The starting design is a 64-residue minibinder that lays its first helix and third strand against invasion protein IalB of Jannaschia helgolandensis.

Target: MSVNGFRLFSLLMICAASIYWPQQSLAAVYEGWAVSCRNDACFAESTVLASDRTWLMTVRARATHPGAEVQVIVPAGVHIASGLFVGVPGGTVKQAQFVRCEARACEAQLKLSEAELLGWKRGRAAQVRYRPRVAVRPVAFELSLSGITAAIQDLEEKQ

Starting design: QNVAKYTKDEVREFAREDAELYSENSSDGEYKIKSIKFKGKKATIILEAVDDPKDGFKFELKLK

Backbone model:
Amino acid sequence: MSVNGFRLFSLLMICAASIYWPQQSLAAVYEGWAVSCRNDACFAESTVLASDRTWLMTVRARATHPGAEVQVIVPAGVHIASGLFVGVPGGTVKQAQFVRCEARACEAQLKLSEAELLGWKRGRAAQVRYRPRVAVRPVAFELSLSGITAAIQDLEEKQ
Amino acid sequence: QNVAKYTKDEVREFAREDAELYSENSSDGEYKIKSIKFKGKKATIILEAVDDPKDGFKFELKLK
């Protein structure tokens, strides 16, 4: 009486593999902002495309109690010396600080005080300006702030 | 030095350029230069939204 142990073992291996299939994280979406978590770090993220779908910028915000820290990611080649500027109408424009550039993207950091974060929560859009390459006219575009209040509240509940 | 510094002429060009850029790319309409002020090593640019002055922008730049 030789049991079909190889067949039972094979079936168990298949079932075990199915059980261990990694689950993808789902983003909670708040209009123009998505909250997602990776490795227990959560961010509110928004991506800006030009009308021809050229990637212009991705931002990731984290609540810091008080205020927020905003990571600004733009295409490589950006003219660092001319700066990256972000401002909400009626306020003072802030310059983001570049921290690294890699083959495809450069990263800058922007810190928001509590008052500045309130300005973002009340605003419809922030204006963004940078020079995409050294000998090219700067670009300016809007970052939608719609949904950022709910996205930040969601972050605060997860942190 | 990690912070860009500008001559007074470069500040004036920055202001003209950004007034045009923001007018072209903002859903809030046209912007114009309200003032450019120089004090010590600081330049301050105020852009004003033509249809709603409270929606302007303030830039603070360092002078050479």

The structures are modeled, so every effect on binding should be read as a prediction. Below, positions up to 64 are the binder's and higher ones the target's. The helix presents acidic side chains to R129, R131 and R137, while the strand pairs its backbone with G91 and V93 and rests F57 beside P89.

The first variant combines F14→Y and N25→I in the helix, where F14 touches F85 and R129 and N25 meets A140. It is expected to hurt badly. No reliable bound arrangement emerges, so either the added hydroxyl or the branched side chain could be responsible.

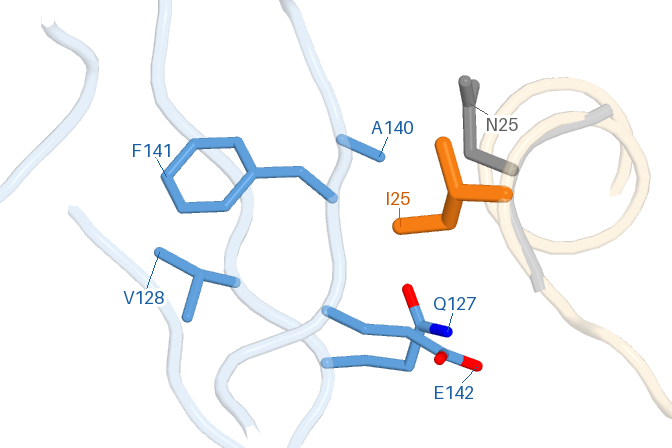
N25→I near Q127 and A140, overlaid on the earlier pose, with the old side chain gray, the new orange and target residues blue. Each close-up shows one of several predicted models, with close polar atoms joined by dashes; a bond that most other predictions lack is treated as absent in the text.

On the strand, K58→T and F59→L replace side chains lying against T92 and V93, respectively. The pair is expected to hurt. T58 keeps the backbone pairing but loses T92, and L59 reaches F85 as well as V93, apparently without compensating.

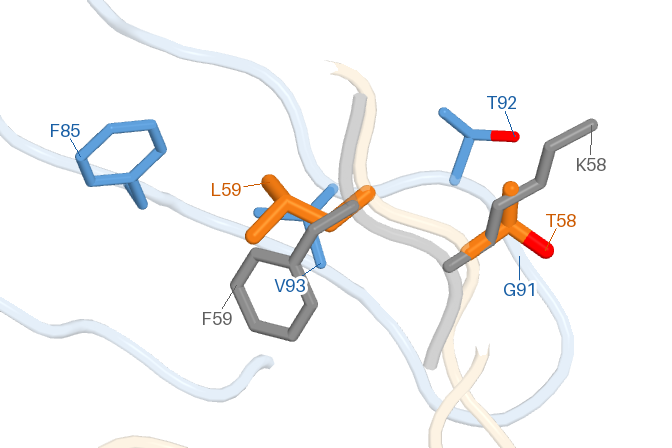
K58→T and F59→L beside F85, T92 and V93.

D28→N neutralizes a loop aspartate that forms a salt bridge with R124. This is expected to help, and the variant becomes the incumbent, the design that subsequent swaps build on and are judged against. N28 only grazes P89 and R124, while N2 gains a hydrogen bond to the F98 backbone. The local contacts do not explain the benefit.

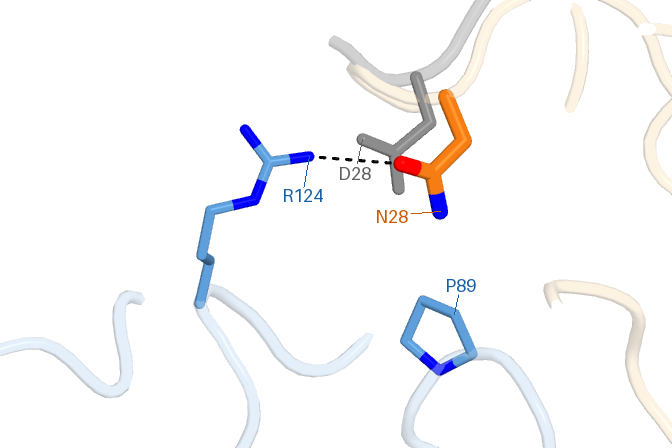
D28→N with P89 and R124.

E20→A removes a helix salt bridge to R137, and L21→R replaces a leucine resting on R137 and P138. Together they are expected to hurt severely. The binder finds no convincing placement, plausibly because a positive charge now faces an arginine-rich surface.

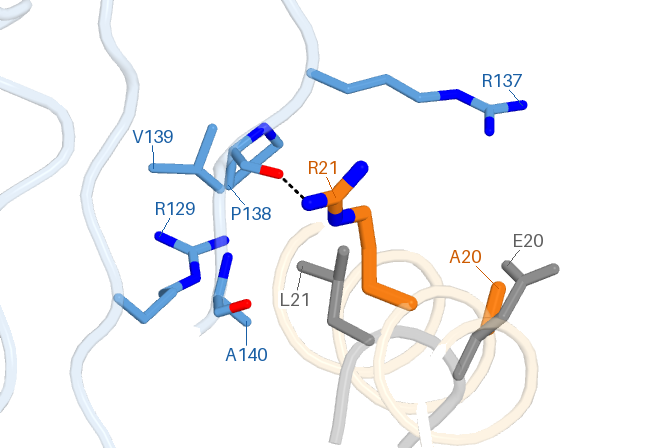
E20→A and L21→R facing R129, R137 and P138.

Next come S27→Y, at a loop serine hydrogen-bonded to E142, and K58→L, at the lysine against T92. The variant is expected to hurt a great deal. L58 preserves the lysine's contacts, while Y27 leans on R124 and holds E142 only through a backbone bond. The E20–R137 bridge and E60–T92 contact also vanish, suggesting a disturbance beyond either site.

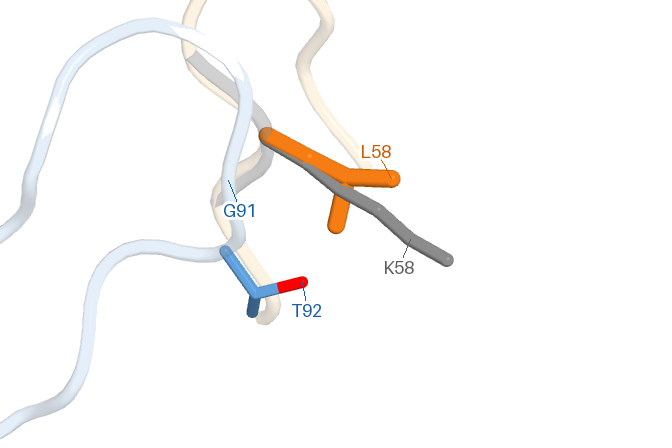
K58→L beside G91 and T92.

G56→Y alters a loop glycine whose backbone bonds to G90, and F59→L again changes the contact with V93. This combination is expected to hurt. Y56 adds packing and hydrogen bonding to G90 and L59 adds F85, but the N2–F98 and D55–P89 contacts go. Both variants containing L59 fare worse, which casts suspicion on it without isolating it.

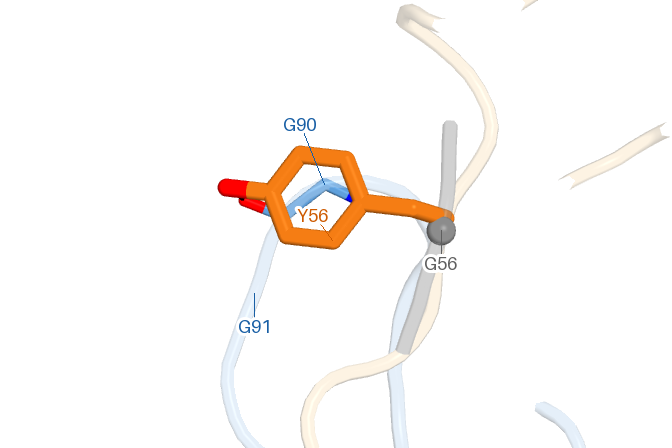
G56→Y next to G90 and G91.

Near the binder's N terminus, A4→G deletes a methyl group at a loop position touching S82. Predicted binding is essentially unchanged, and the incumbent stays. G4 merely brushes A81 and Q95, and the N2–F98 and E20–R137 links disappear, hinting that neither is essential.

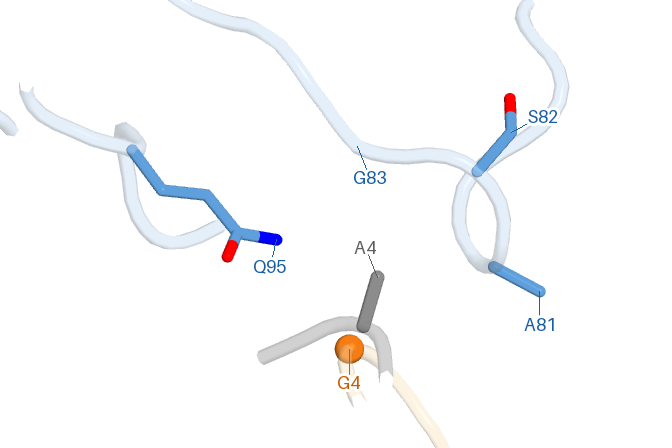
A4→G among A81, S82 and Q95.

E17→W replaces the helix glutamate that bridges R129 and R131 and touches P138. The swap is expected to hurt. Tryptophan lies against R137 and P138, but its predecessor's bridges are gone, and L21 and E24 lose R137. Aromatic packing seems a poor substitute for charge pairing here.

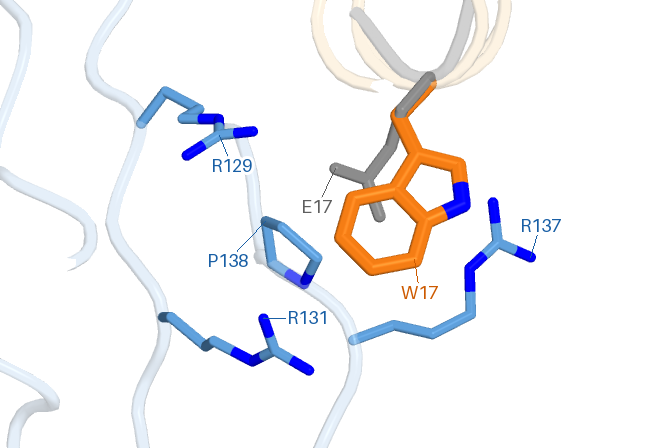
E17→W with R129, R131, R137 and P138.

F14→H changes the ring against F85 and R129, while E20→K reverses the charge paired with R137. These are expected to hurt. H14 retains only F85, K20 sits near the like-charged R137, and N2, L21 and E60 lose contacts. Poorer packing and repulsion may both contribute.

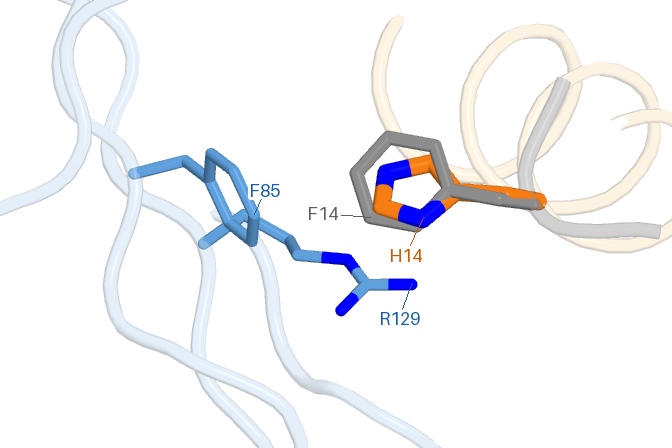
F14→H beside F85 and R129.

D18→Y exchanges a helix aspartate that both nestles against R129 and pairs with its charge. On its own, it is expected to hurt greatly. No dependable complex is modeled; the likely reading is that a bulky neutral ring cannot replace a compact acid so close to R129.

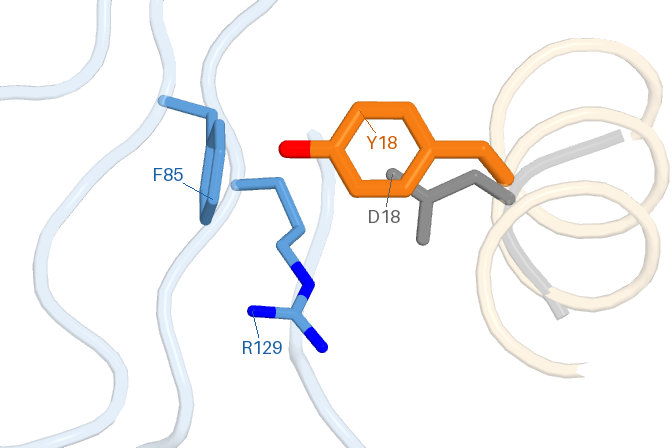
D18→Y near F85 and R129.

A4→D puts a charge at the S82 contact, and E24→D shortens a helix acid bridging to R137. The two are expected to hurt substantially. Neither aspartate keeps a stable contact, and N2, L21 and E60 lose interactions, although N25 gains a backbone bond to Q127. D24 may simply fall short of R137, but its effect cannot be separated from that of D4.

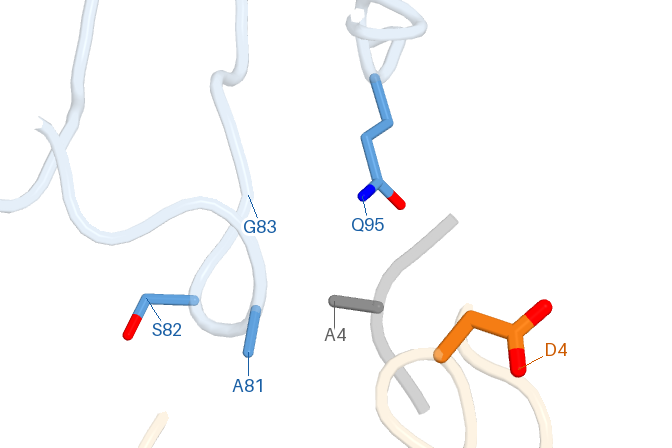
A4→D among A81, S82 and Q95.

L21→R now comes alone, at the leucine against R137 and P138. It is expected to hurt severely. Even with E20 intact there is no credible docking, so this swap suffices to do the damage. The patch probably favors a nonpolar partner for its proline ring and arginine stem.

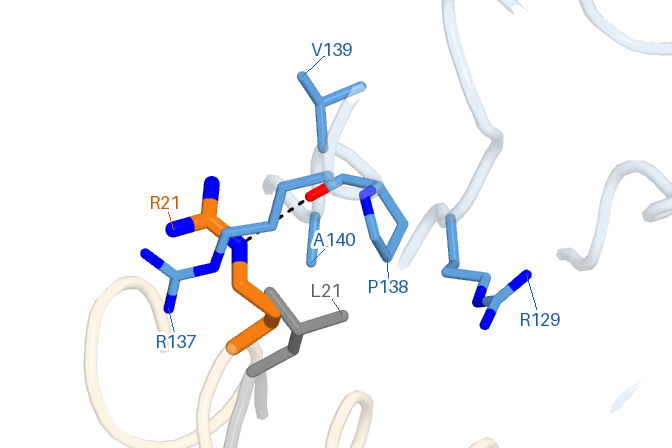
L21→R facing R129, R137 and P138.

F14→Y adds a hydroxyl at the contact with F85 and R129, and L21→D puts an acid at the contact with R137 and P138. This is expected to hurt heavily. The binder's position is unresolved. Though the tyrosine confounds matters, the result fits position 21 needing hydrophobic packing more than either charge.

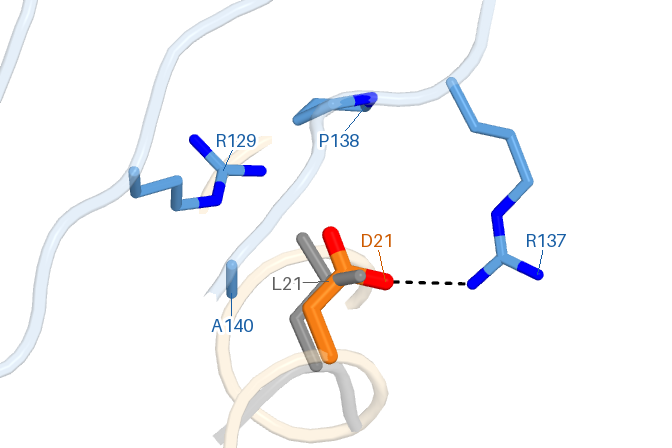
L21→D with R129, R137 and P138.

F14→M offers a flexible chain where the ring meets F85 and R129, and Y31→H changes a first-strand residue that just skims P89. The pair is expected to help, and both swaps join N28 in the incumbent. M14 keeps both partners, H31 has no persistent contact, F59 gains F85, and N2 releases F98. Methionine may let the nonpolar cluster settle better, though H31 could also contribute.

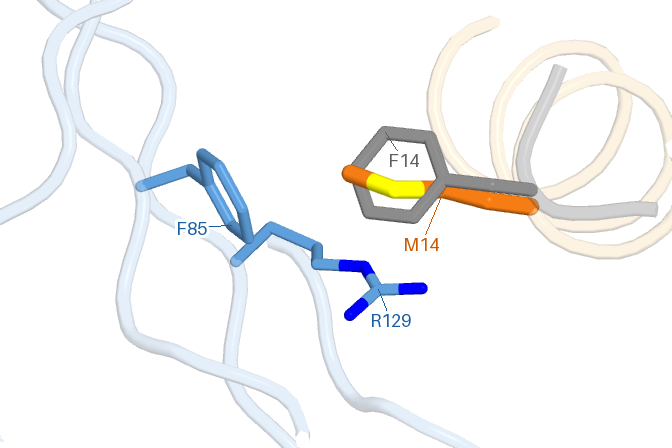
F14→M beside F85 and R129.

F57→W enlarges the strand ring lodged among G87, V88, P89, V93 and Q127, while K58→E changes the residue backbone-paired with G91 and V93. The variant is expected to hurt badly. W57 keeps the same neighbors, but E58 loses the G91 bond. D18 and D55 lose packing, and L21 trades R137 for A140. Either bulk or reversed charge might be unseating the strand.

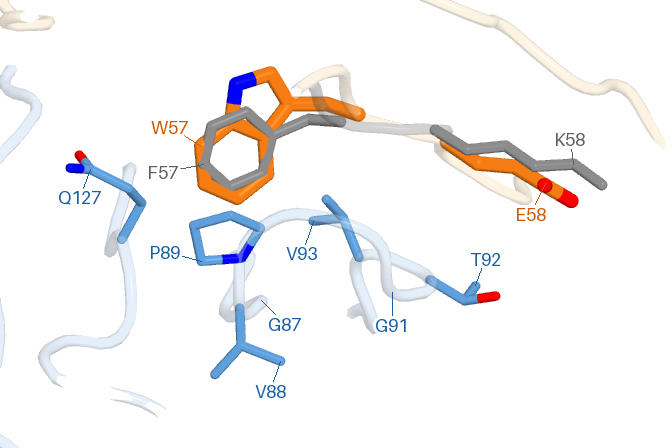
F57→W and K58→E with P89, G91, V93 and Q127.

In the N-terminal loop, V3→E replaces a valine against Q97, and Y6→F trims a tyrosine that touches F85 and hydrogen-bonds to the S82 backbone. These swaps are expected to help, and both are carried forward. E3 lightly brushes Q95 and Q97, and F6 keeps F85 without the hydrogen bond. The contacts offer no clear reason for the gain.

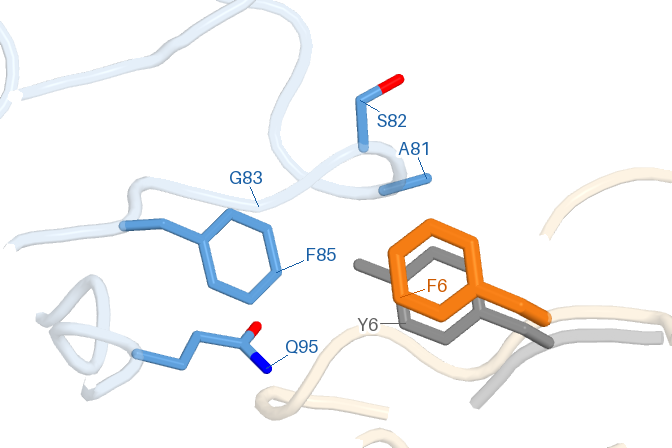
Y6→F near S82 and F85.

E17→R reverses the acid bridging R129 and R131, and F57→A removes the ring beside P89, V93 and Q127. Together they are expected to hurt greatly. No trustworthy pose remains, perhaps because the helix is repelled just as the strand loses its anchor.

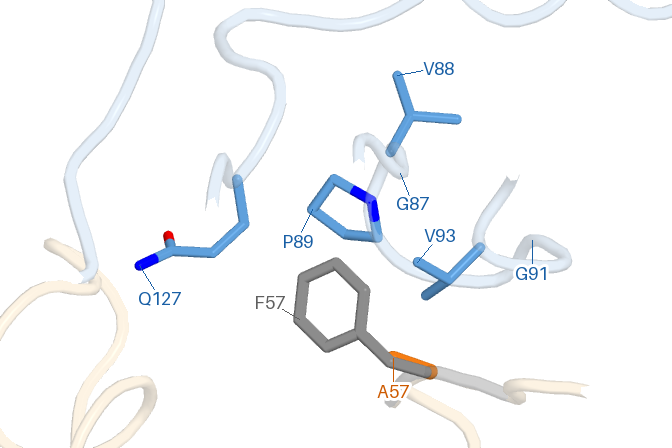
F57→A, overlaid on the earlier pose, with V88, P89, V93 and Q127.

E17→D shortens that same bridging acid, while F59→R puts a charge in place of the ring on V93. This variant is expected to hurt severely. It has no well-defined binding mode; insufficient reach and a charge in a nonpolar site are both plausible causes.

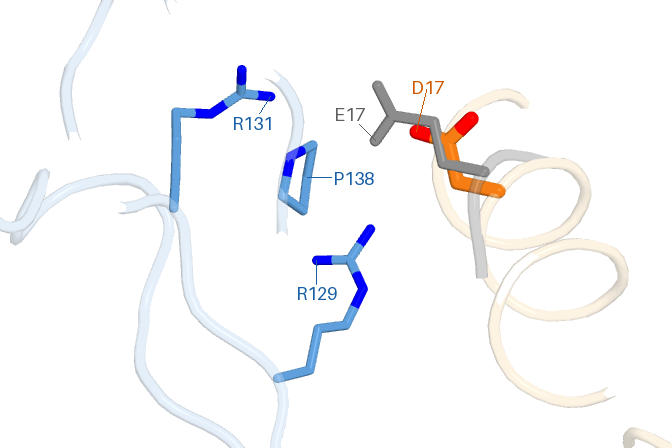
E17→D with R129, R131 and P138.

The best design overall carries V3→E, Y6→F, F14→M, D28→N and Y31→H, and is predicted to bind far better than the start.

Final design: QNEAKFTKDEVREMAREDAELYSENSSNGEHKIKSIKFKGKKATIILEAVDDPKDGFKFELKLK

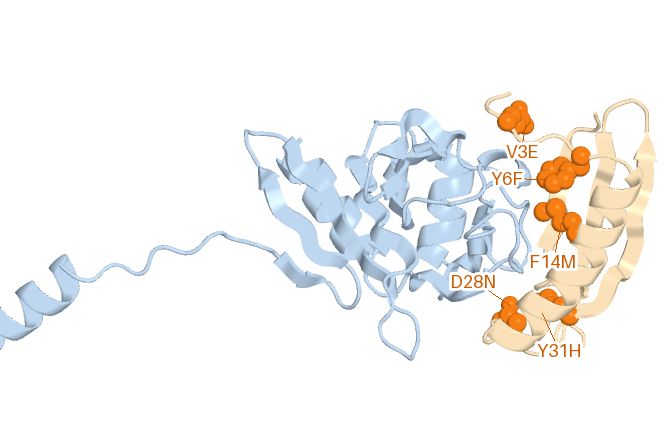
The whole final complex, with the target pale blue, the binder pale orange and side chains that differ from the start as orange spheres.

The predictions favor a helix that meets the target's arginines with acids, most clearly E17 and D18 around R129, and keeps a nonpolar L21 on R137 and P138. E20 and E24 also pair with R137, though neither was changed alone. Around F85 the favored side chains are nonpolar, as in F6, M14 and L61, and at loop position 28 a neutral amide is preferred to the acid. The strand does best with F57, F59 and the backbone pairing of K58 intact, although that evidence comes from combined swaps. The things to avoid are bulky aromatics at 17 or 18, positive charge facing the arginines, and changes that loosen the strand from G91 and V93.